Student: The target is a bacterial acyl-CoA thioesterase, and the binder is a nanobody.

Target sequence: MQMEPLRVRVRYAETDQMGVAHHAAYLVWFEAARTEYLRFLGFSYRHLEESGLFLPVVESLCRYRDPVTYDDVLKITARLQELRRVRITLAYRACKEDDSLSAEGYTVHALLNREGKPVSFPADLRAALAAALGSTK

Starting nanobody: QVQLVESGGGLVQAGGSLRLSCAASGSVSRIKMMGWYRQAPGKERELVAAIFSRSGLIYYADSVKGRFTISRDNAKNTVYLQMNSLKPEDTAVYYCAATLLNSFPEYWGQGTQVTVSS

Predicted complex (target, then binder):
């Protein structure tokens, strides 16, 4: 079973004076896609945080290939690229409706407890992530 | 609000097979994961296999890959663990478990003993 891409319509507020989507908007769109990806695996940020676990971004990168303008539609995908003891890397693609690439990138996340210390993924979360990584071939 | 009823454990010779069943009732639409844990005497409880409701992804512990198969009958809200090529090391109490969406209580069955003799 595969997750459908997140569809985003570029809003006027997301564009700059050049009439194209601001570079930072992609990071917000990547975040939205990441949130839905985790829900697809059976997990939400809210539930993790209620249990004392936090998954902040410790590194992000976006490479911009082709701009988009107000009212364009993007298809955003997120996938697990790497699973480590206390970190994950998610990769993203933002494609236009014709499947041409608008941007791509990644985020690295550390799992922290309430004291801000790195901790290992809980068994059920690690199982979901491991299964997702094994299915991306 | 979820009840789990396990069955299918027992005594079997090494190399044999058993099939465990776990029927879920109650708030089953909120289940995000059902799976099997096991605990041998003096050891930590370990996740053996799990099936995730929305994604359909399946997890196996390395120690059971290729020998155990988890499956789900959605009409019966029942998860099965087919255990083939059993080894004495598989001897443990096996627990069915479920985790719900939008909450974090875990639900457990009573456990079923699996004993694999040499």
């Amino acid at each position: 079973m595969q997750m459908e891409p997140l569809r985003v319509r570029v809003r006027y507020a997301e564009t700059d004076q050049m009439g194209v989507a601001h570079h930072a908007a992609y990071l917000v769109w990547f975040e939205a896609a990441r949130t839905e990806y985790l829900r697809f695996l059976g997990f939400s940020y809210r539930h993790l945080e209620e249990s004392g676990l936090f998954l902040p971004v410790v590194e992000s990168l976006c490479r911009y290939r082709d701009p988009v303008t107000y009212d364009d539609v993007l298809k955003i995908t997120a996938r697990l690229q790497e699973l480590r003891r206390v970190r994950i890397t998610l990769a993203y693609r933002a494609c236009k409706e014709d499947d041409s690439l608008s941007a791509e990138g990644y985020t690295v996340h550390a799992l922290l407890n309430r004291e801000g210390k790195p901790v290992s993924f809980p068994a059920d979360l690690r199982a979901a992530l491991a299964a997702a990584l094994g299915s991306t071939k | 609000q979820v009840q789990l009823v396990e069955s299918g454990g027992g005594l079997v010779q090494a190399g044999g097979s058993l099939r465990l069943s776990c029927a879920a009732s109650g708030s089953v639409s909120r289940i995000k994961m059902m799976g099997w844990y096991r605990q041998a005497p003096g050891k930590e409880r370990e996740l053996v296999a799990a099936i995730f409701s929305r994604s359909g992804l399946i997890y196996y512990a390395d120690s059971v890959k290729g020998r155990f198969t988890i499956s789900r009958d959605n009409a019966k809200n029942t998860v099965y663990l087919q255990m083939n090529s059993l080894k004495p090391e598989d001897t443990a109490v096996y627990y069915c478990a479920a985790t719900l969406l939008n909450s974090f209580p875990e639900y457990w069955g009573q456990g079923t003993q699996v004993t694999v003799s040499s």

Which site are we considering?

Tutor: A mostly helical surface, drawn largely from target R39 to L53 and P122 to S135. The starting nanobody has no reliably modelled position on it. Every structure and binding effect here, however plausible, is computed rather than measured. Numbering runs sequentially along each chain, without an antibody scheme, and residues are the binder's unless marked as the target's.

Student: Is the first trial, Y59L+N102Y, a gain-of-affinity change?

Tutor: No, it reduces predicted affinity. It takes an aromatic ring from the CDR2 loop and adds one to CDR3. Neither version docks convincingly, so contacts cannot explain the loss. The start remains the baseline, our best design so far.

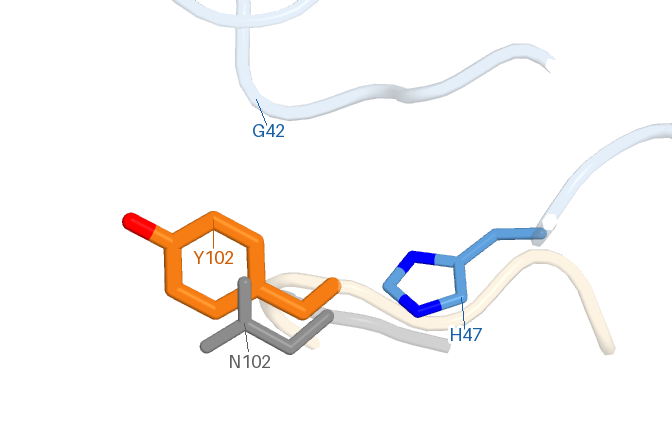
N102Y near target G42 and H47, superimposed, with the old side chain gray, the new one orange and target residues blue. These views use one predicted model apiece and draw its polar contacts as dashes; the text follows the consensus of the predictions, so the two can differ.

Student: Is the R54Y+Y59V variant a stronger binder?

Tutor: No, it is predicted to be weaker. CDR2 trades a positive charge for a ring at 54 and a ring for a small branched side chain at 59, without finding a clear pose.

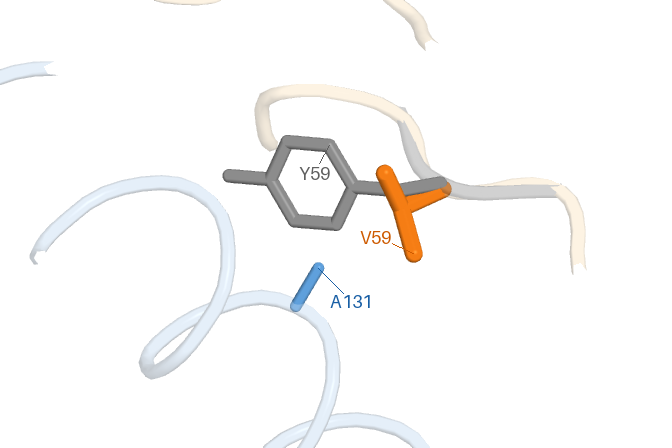
Y59V in an overlay beside target A131.

Student: Would you expect S55G+N102S to loosen the binder's hold?

Tutor: Yes, the modelled hold loosens. Both side chains shrink, and glycine allows CDR2 more backbone freedom, but the placement is too uncertain to show a cause.

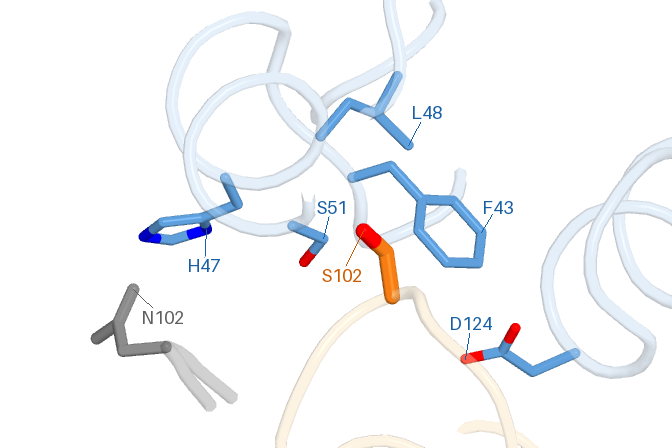
N102S in an overlay with target F43, H47, L48, S51 and D124.

Student: Is the binder worse than the baseline after F52G+F104D?

Tutor: Yes, it is predicted to bind worse. CDR2 and CDR3 each lose a phenylalanine. That may remove useful hydrophobic surface, though no dependable pose confirms it.

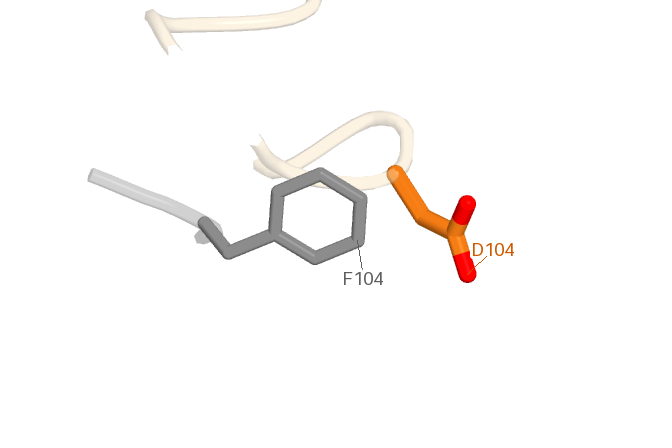
F104D in an overlay, with no target residue close enough to draw.

Student: Could T99Q+L101V give a tighter hold?

Tutor: No, the computed hold is looser. In CDR3, a polar side chain lengthens and a hydrophobic one shortens. Their contacts are unresolved.

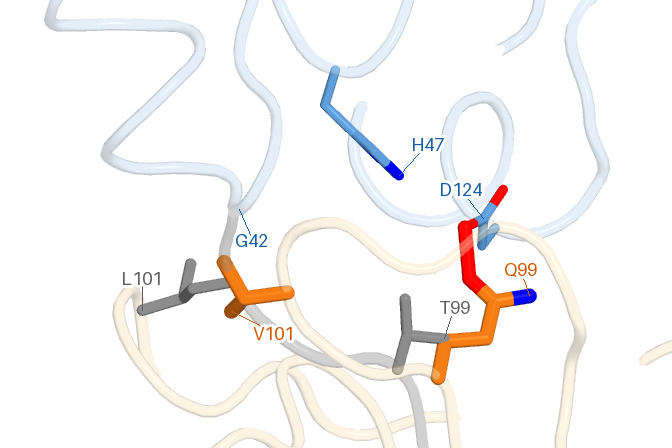
T99Q+L101V with target G42, H47 and D124.

Student: Does I58V+Y59F bring a gain of affinity?

Tutor: No, predicted affinity falls. These conservative CDR2 swaps remove just a methylene group and a hydroxyl, and the docking stays uncertain.

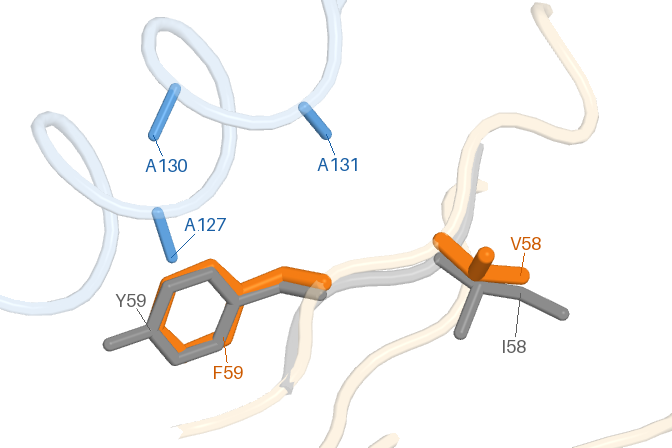
I58V+Y59F with target A127, A130 and A131.

Student: Is the T99Q+L101H variant a stronger binder?

Tutor: No, it is modelled as weaker, again without a clear pose. Position 101 now takes a polar ring. Both trials containing T99Q lose, which casts suspicion on glutamine there, but neither isolates it.

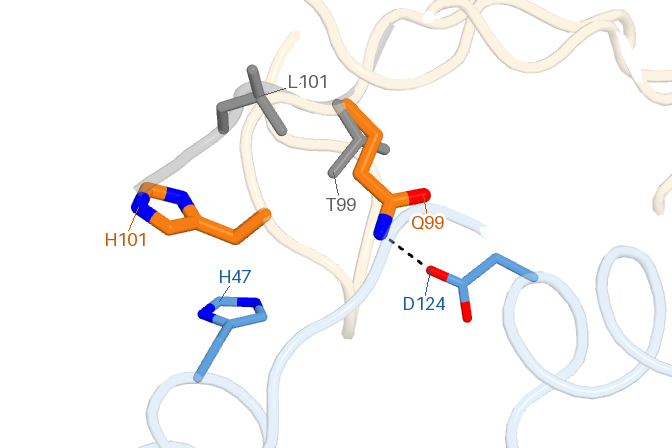
T99Q+L101H in an overlay with target H47 and D124.

Student: Would you expect M33Y+R54L to loosen the hold?

Tutor: Yes, it loosens in the prediction. CDR1 exchanges flexible methionine for a bulky ring, while CDR2 exchanges a charge for a hydrophobic side chain. There are no trustworthy contacts to interpret.

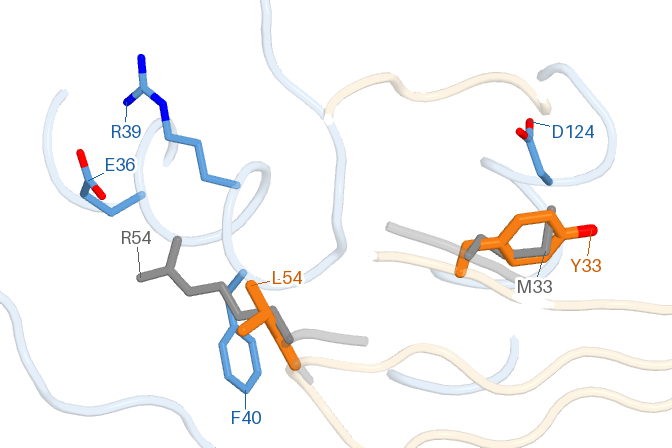
M33Y+R54L with target E36, R39, F40 and D124.

Student: Is the binder worse than the baseline after F52S+S103N?

Tutor: Yes, its computed binding is worse, and its position remains unsettled. Removing F52's ring again accompanies a loss, although the larger asparagine in CDR3 could also be responsible.

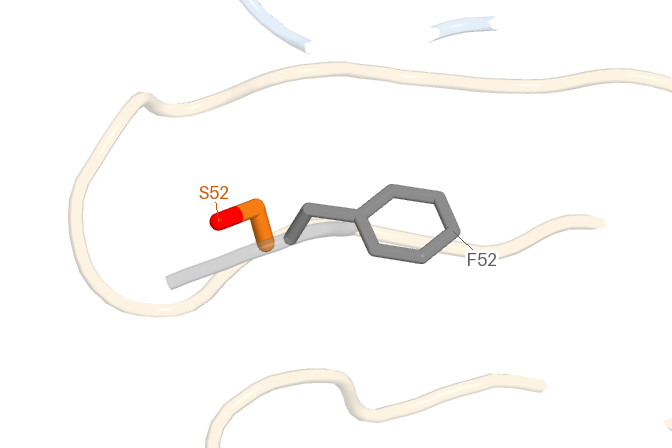
F52S in an overlay, with no target residue within drawing range.

Student: Could Y59A+S103K tighten the hold?

Tutor: No, a looser hold is predicted. CDR2 loses a ring and CDR3 gains a long, positive side chain, with no defined interface to explain the result. The baseline is still the start.

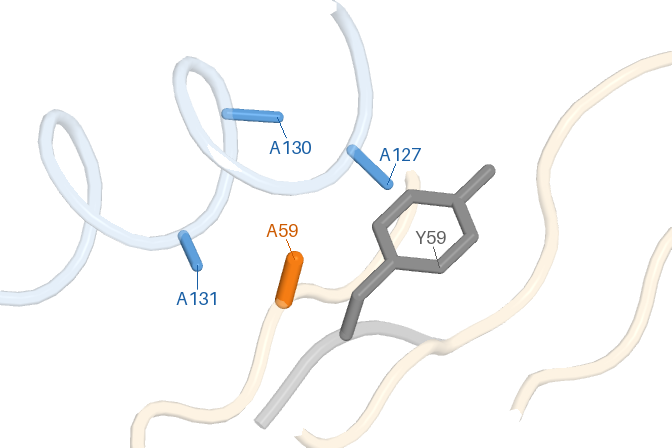
Y59A with target A127, A130 and A131.

Student: Is K32T+R54I a gain-of-affinity change?

Tutor: Yes, predicted affinity improves greatly, and the binder now takes a well-defined pose. T32 in CDR1 rests against target G42, while I54 in CDR2 lies against target F40. A short threonine can approach glycine's exposed backbone, and isoleucine offers a hydrophobic partner for the ring. Shedding two long, positive side chains near target R39 may also help. The credit belongs to the pair, and both swaps enter the baseline.

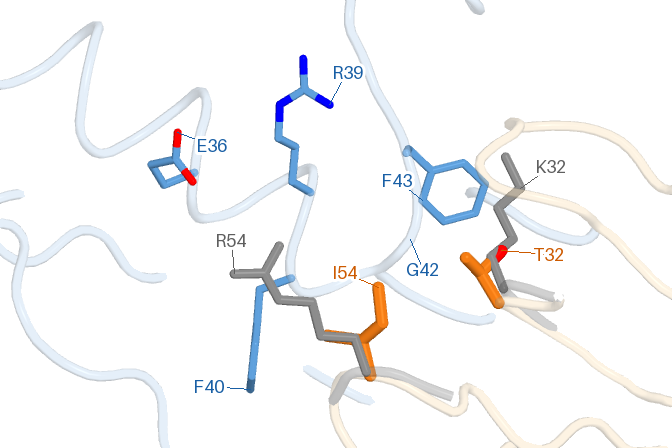
K32T+R54I with target E36, R39, F40, G42 and F43.

Student: Is the M33H+T99S variant a stronger binder?

Tutor: Yes, it is predicted to be stronger. M33 and T99 only graze target D124, whereas H33 and S99 both hydrogen-bond to it. H33 also sits against target F43, and T32 gains a hydrogen bond to the backbone of target G42. The likely benefit is giving an acidic side chain well-placed donors: methionine offers none, and serine may orient its hydroxyl more freely than threonine. Both swaps carry forward.

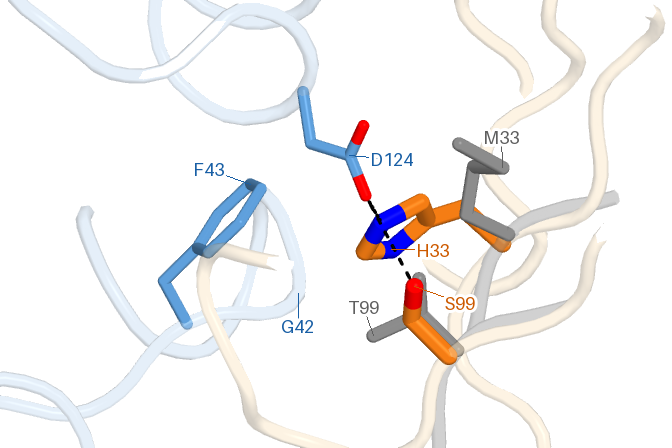
M33H+T99S with target G42, F43 and D124.

Student: Would you expect I54L+E106L to loosen the hold?

Tutor: Yes, the modelled hold loosens sharply. L54 still meets target F40, and L106 in CDR3 brushes target D124, where E106 has no lasting contact. But the backbone hydrogen bond between S55 and target F40 disappears, along with S99's bond to target D124 and L101's packing against target G42. A new bond from S103's backbone to target H47 apparently cannot compensate. Either swap might shift the loops, and neither is kept.

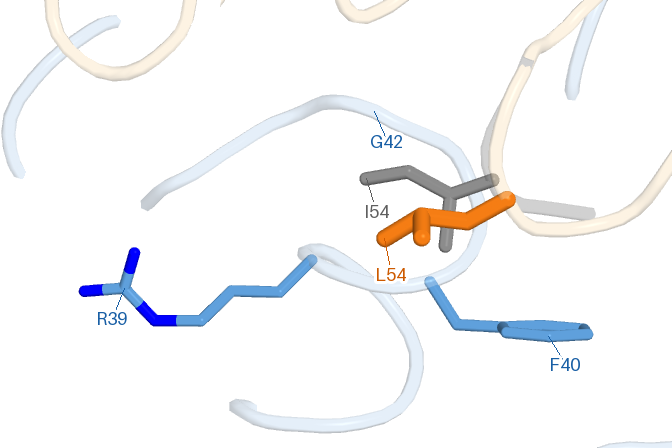
I54L with target R39, F40 and G42.

Student: Is the binder worse than the baseline after I54Y+P105R?

Tutor: Yes, far worse in the prediction, and the defined pose is lost. In the baseline, I54 contacts target F40 and P105 rests on target D124. Tyrosine may be too bulky, or losing proline may relax CDR3's shape. Putting a positive residue near an acid does not guarantee a salt bridge.

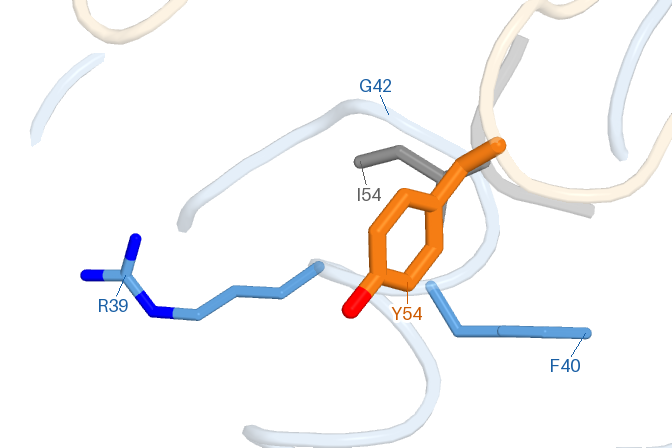
I54Y in an overlay with target R39, F40 and G42.

Student: Could T32Y+S55F give a tighter hold?

Tutor: No, the computed hold is much looser, with no reliable docking. T32 and S55 nestle against target G42 and F40 respectively, each hydrogen-bonding to the target's backbone. Large rings plausibly prevent that close approach, even where, as at S55, the bond comes from the binder's own backbone.

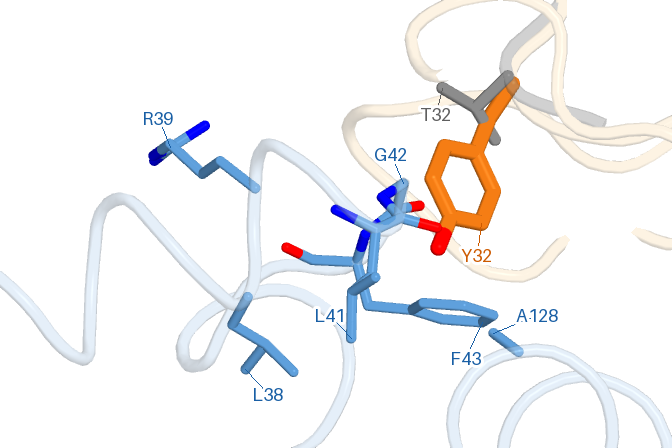
T32Y in an overlay with target residues including R39, L41, G42 and F43.

Student: Does V28I+S53L bring a gain of affinity?

Tutor: Yes, predicted affinity improves. Neither position 28 in CDR1 nor 53 in CDR2 touches the target consistently, before or after, so contacts do not explain it. The larger hydrophobic side chains might support the loops internally, but that is conjecture. Both join the baseline.

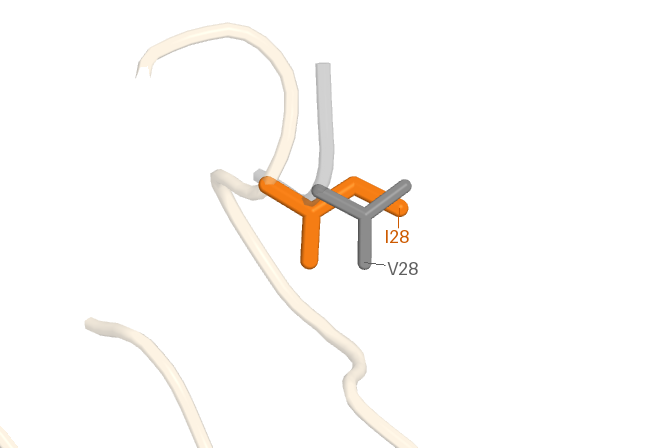
V28I, with no target residue near enough to draw.

Student: Is the S55H+N102Y variant a stronger binder?

Tutor: No, it is predicted to be much weaker, and its placement becomes uncertain. S55 ordinarily lies against target F40 with their backbones hydrogen-bonded, while N102 only skims target G42, F43, H47 and D124. Either new ring could crowd the interface, and this trial cannot separate them.

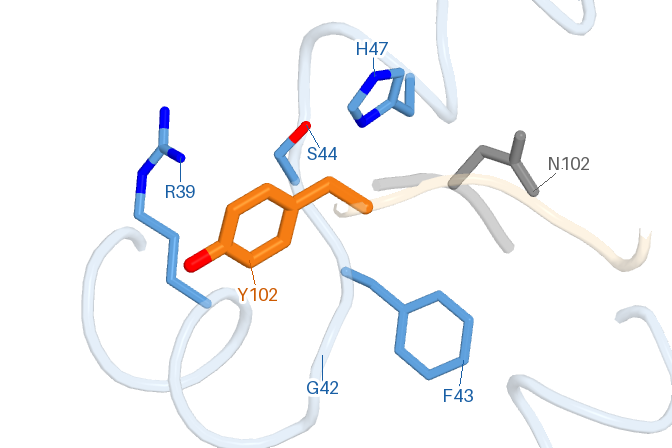
N102Y with target R39, G42, F43, S44 and H47.

Student: Is the binder worse than the baseline after F52R+Y59R?

Tutor: Yes, modelled binding is far worse, and no convincing pose remains. F52 covers target F43, A127 and A128, and Y59 lies on target A127. These nonpolar side chains probably offer arginine too little to repay burying its charge.

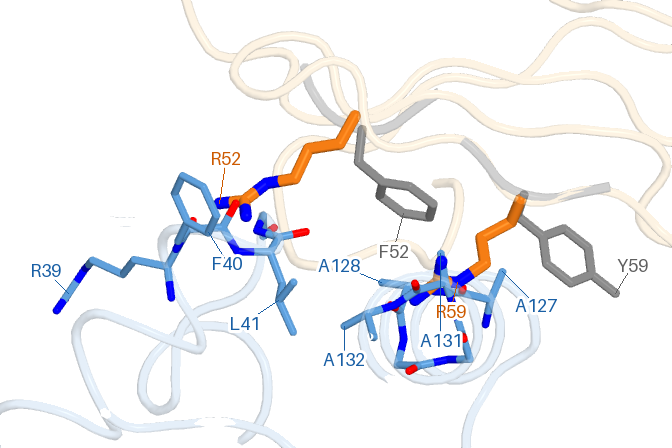
F52R+Y59R in an overlay with target R39 to G42 and A127 to A132.

Student: Which design comes out best overall?

Tutor: The one carrying V28I+K32T+M33H+S53L+R54I+T99S, with a confidently modelled interface and far better predicted binding than the start.

Final sequence: QVQLVESGGGLVQAGGSLRLSCAASGSISRITHMGWYRQAPGKERELVAAIFLISGLIYYADSVKGRFTISRDNAKNTVYLQMNSLKPEDTAVYYCAASLLNSFPEYWGQGTQVTVSS

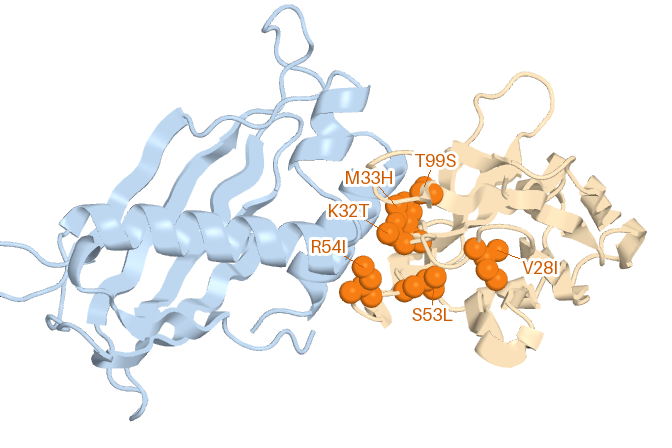
The whole final complex, with the target pale blue, the binder pale orange and side chains that differ from the start as orange spheres.

Student: So what does this target want from a binder?

Tutor: The predictions favor compact residues along target F40 to G42: threonine at 32, isoleucine at 54 and serine at 55, combining close packing with hydrogen bonds to the target's backbone. Around target D124 they favor hydrogen-bond donors, supplied by H33, S99 and the backbone of F104.

They also favor hydrophobic cover for the target's alanine-rich helix. F52 and Y59 meet it around target A127, L57 at target A131 and A132, and framework L47 at target A123. CDR3 completes the interface: L101 packs against target H47 and bonds to it through its own backbone, S103 fits against target F43, L48 and L125, and F104 rests on target S51. Away from these contacts, the binder's I28 and L53 are favored together.

The predictions discourage rings at 32 and 55, arginines at 52 and 59, and changes that disturb the packing of I54 or P105. Because every trial pairs two swaps, each single-position preference remains an inference.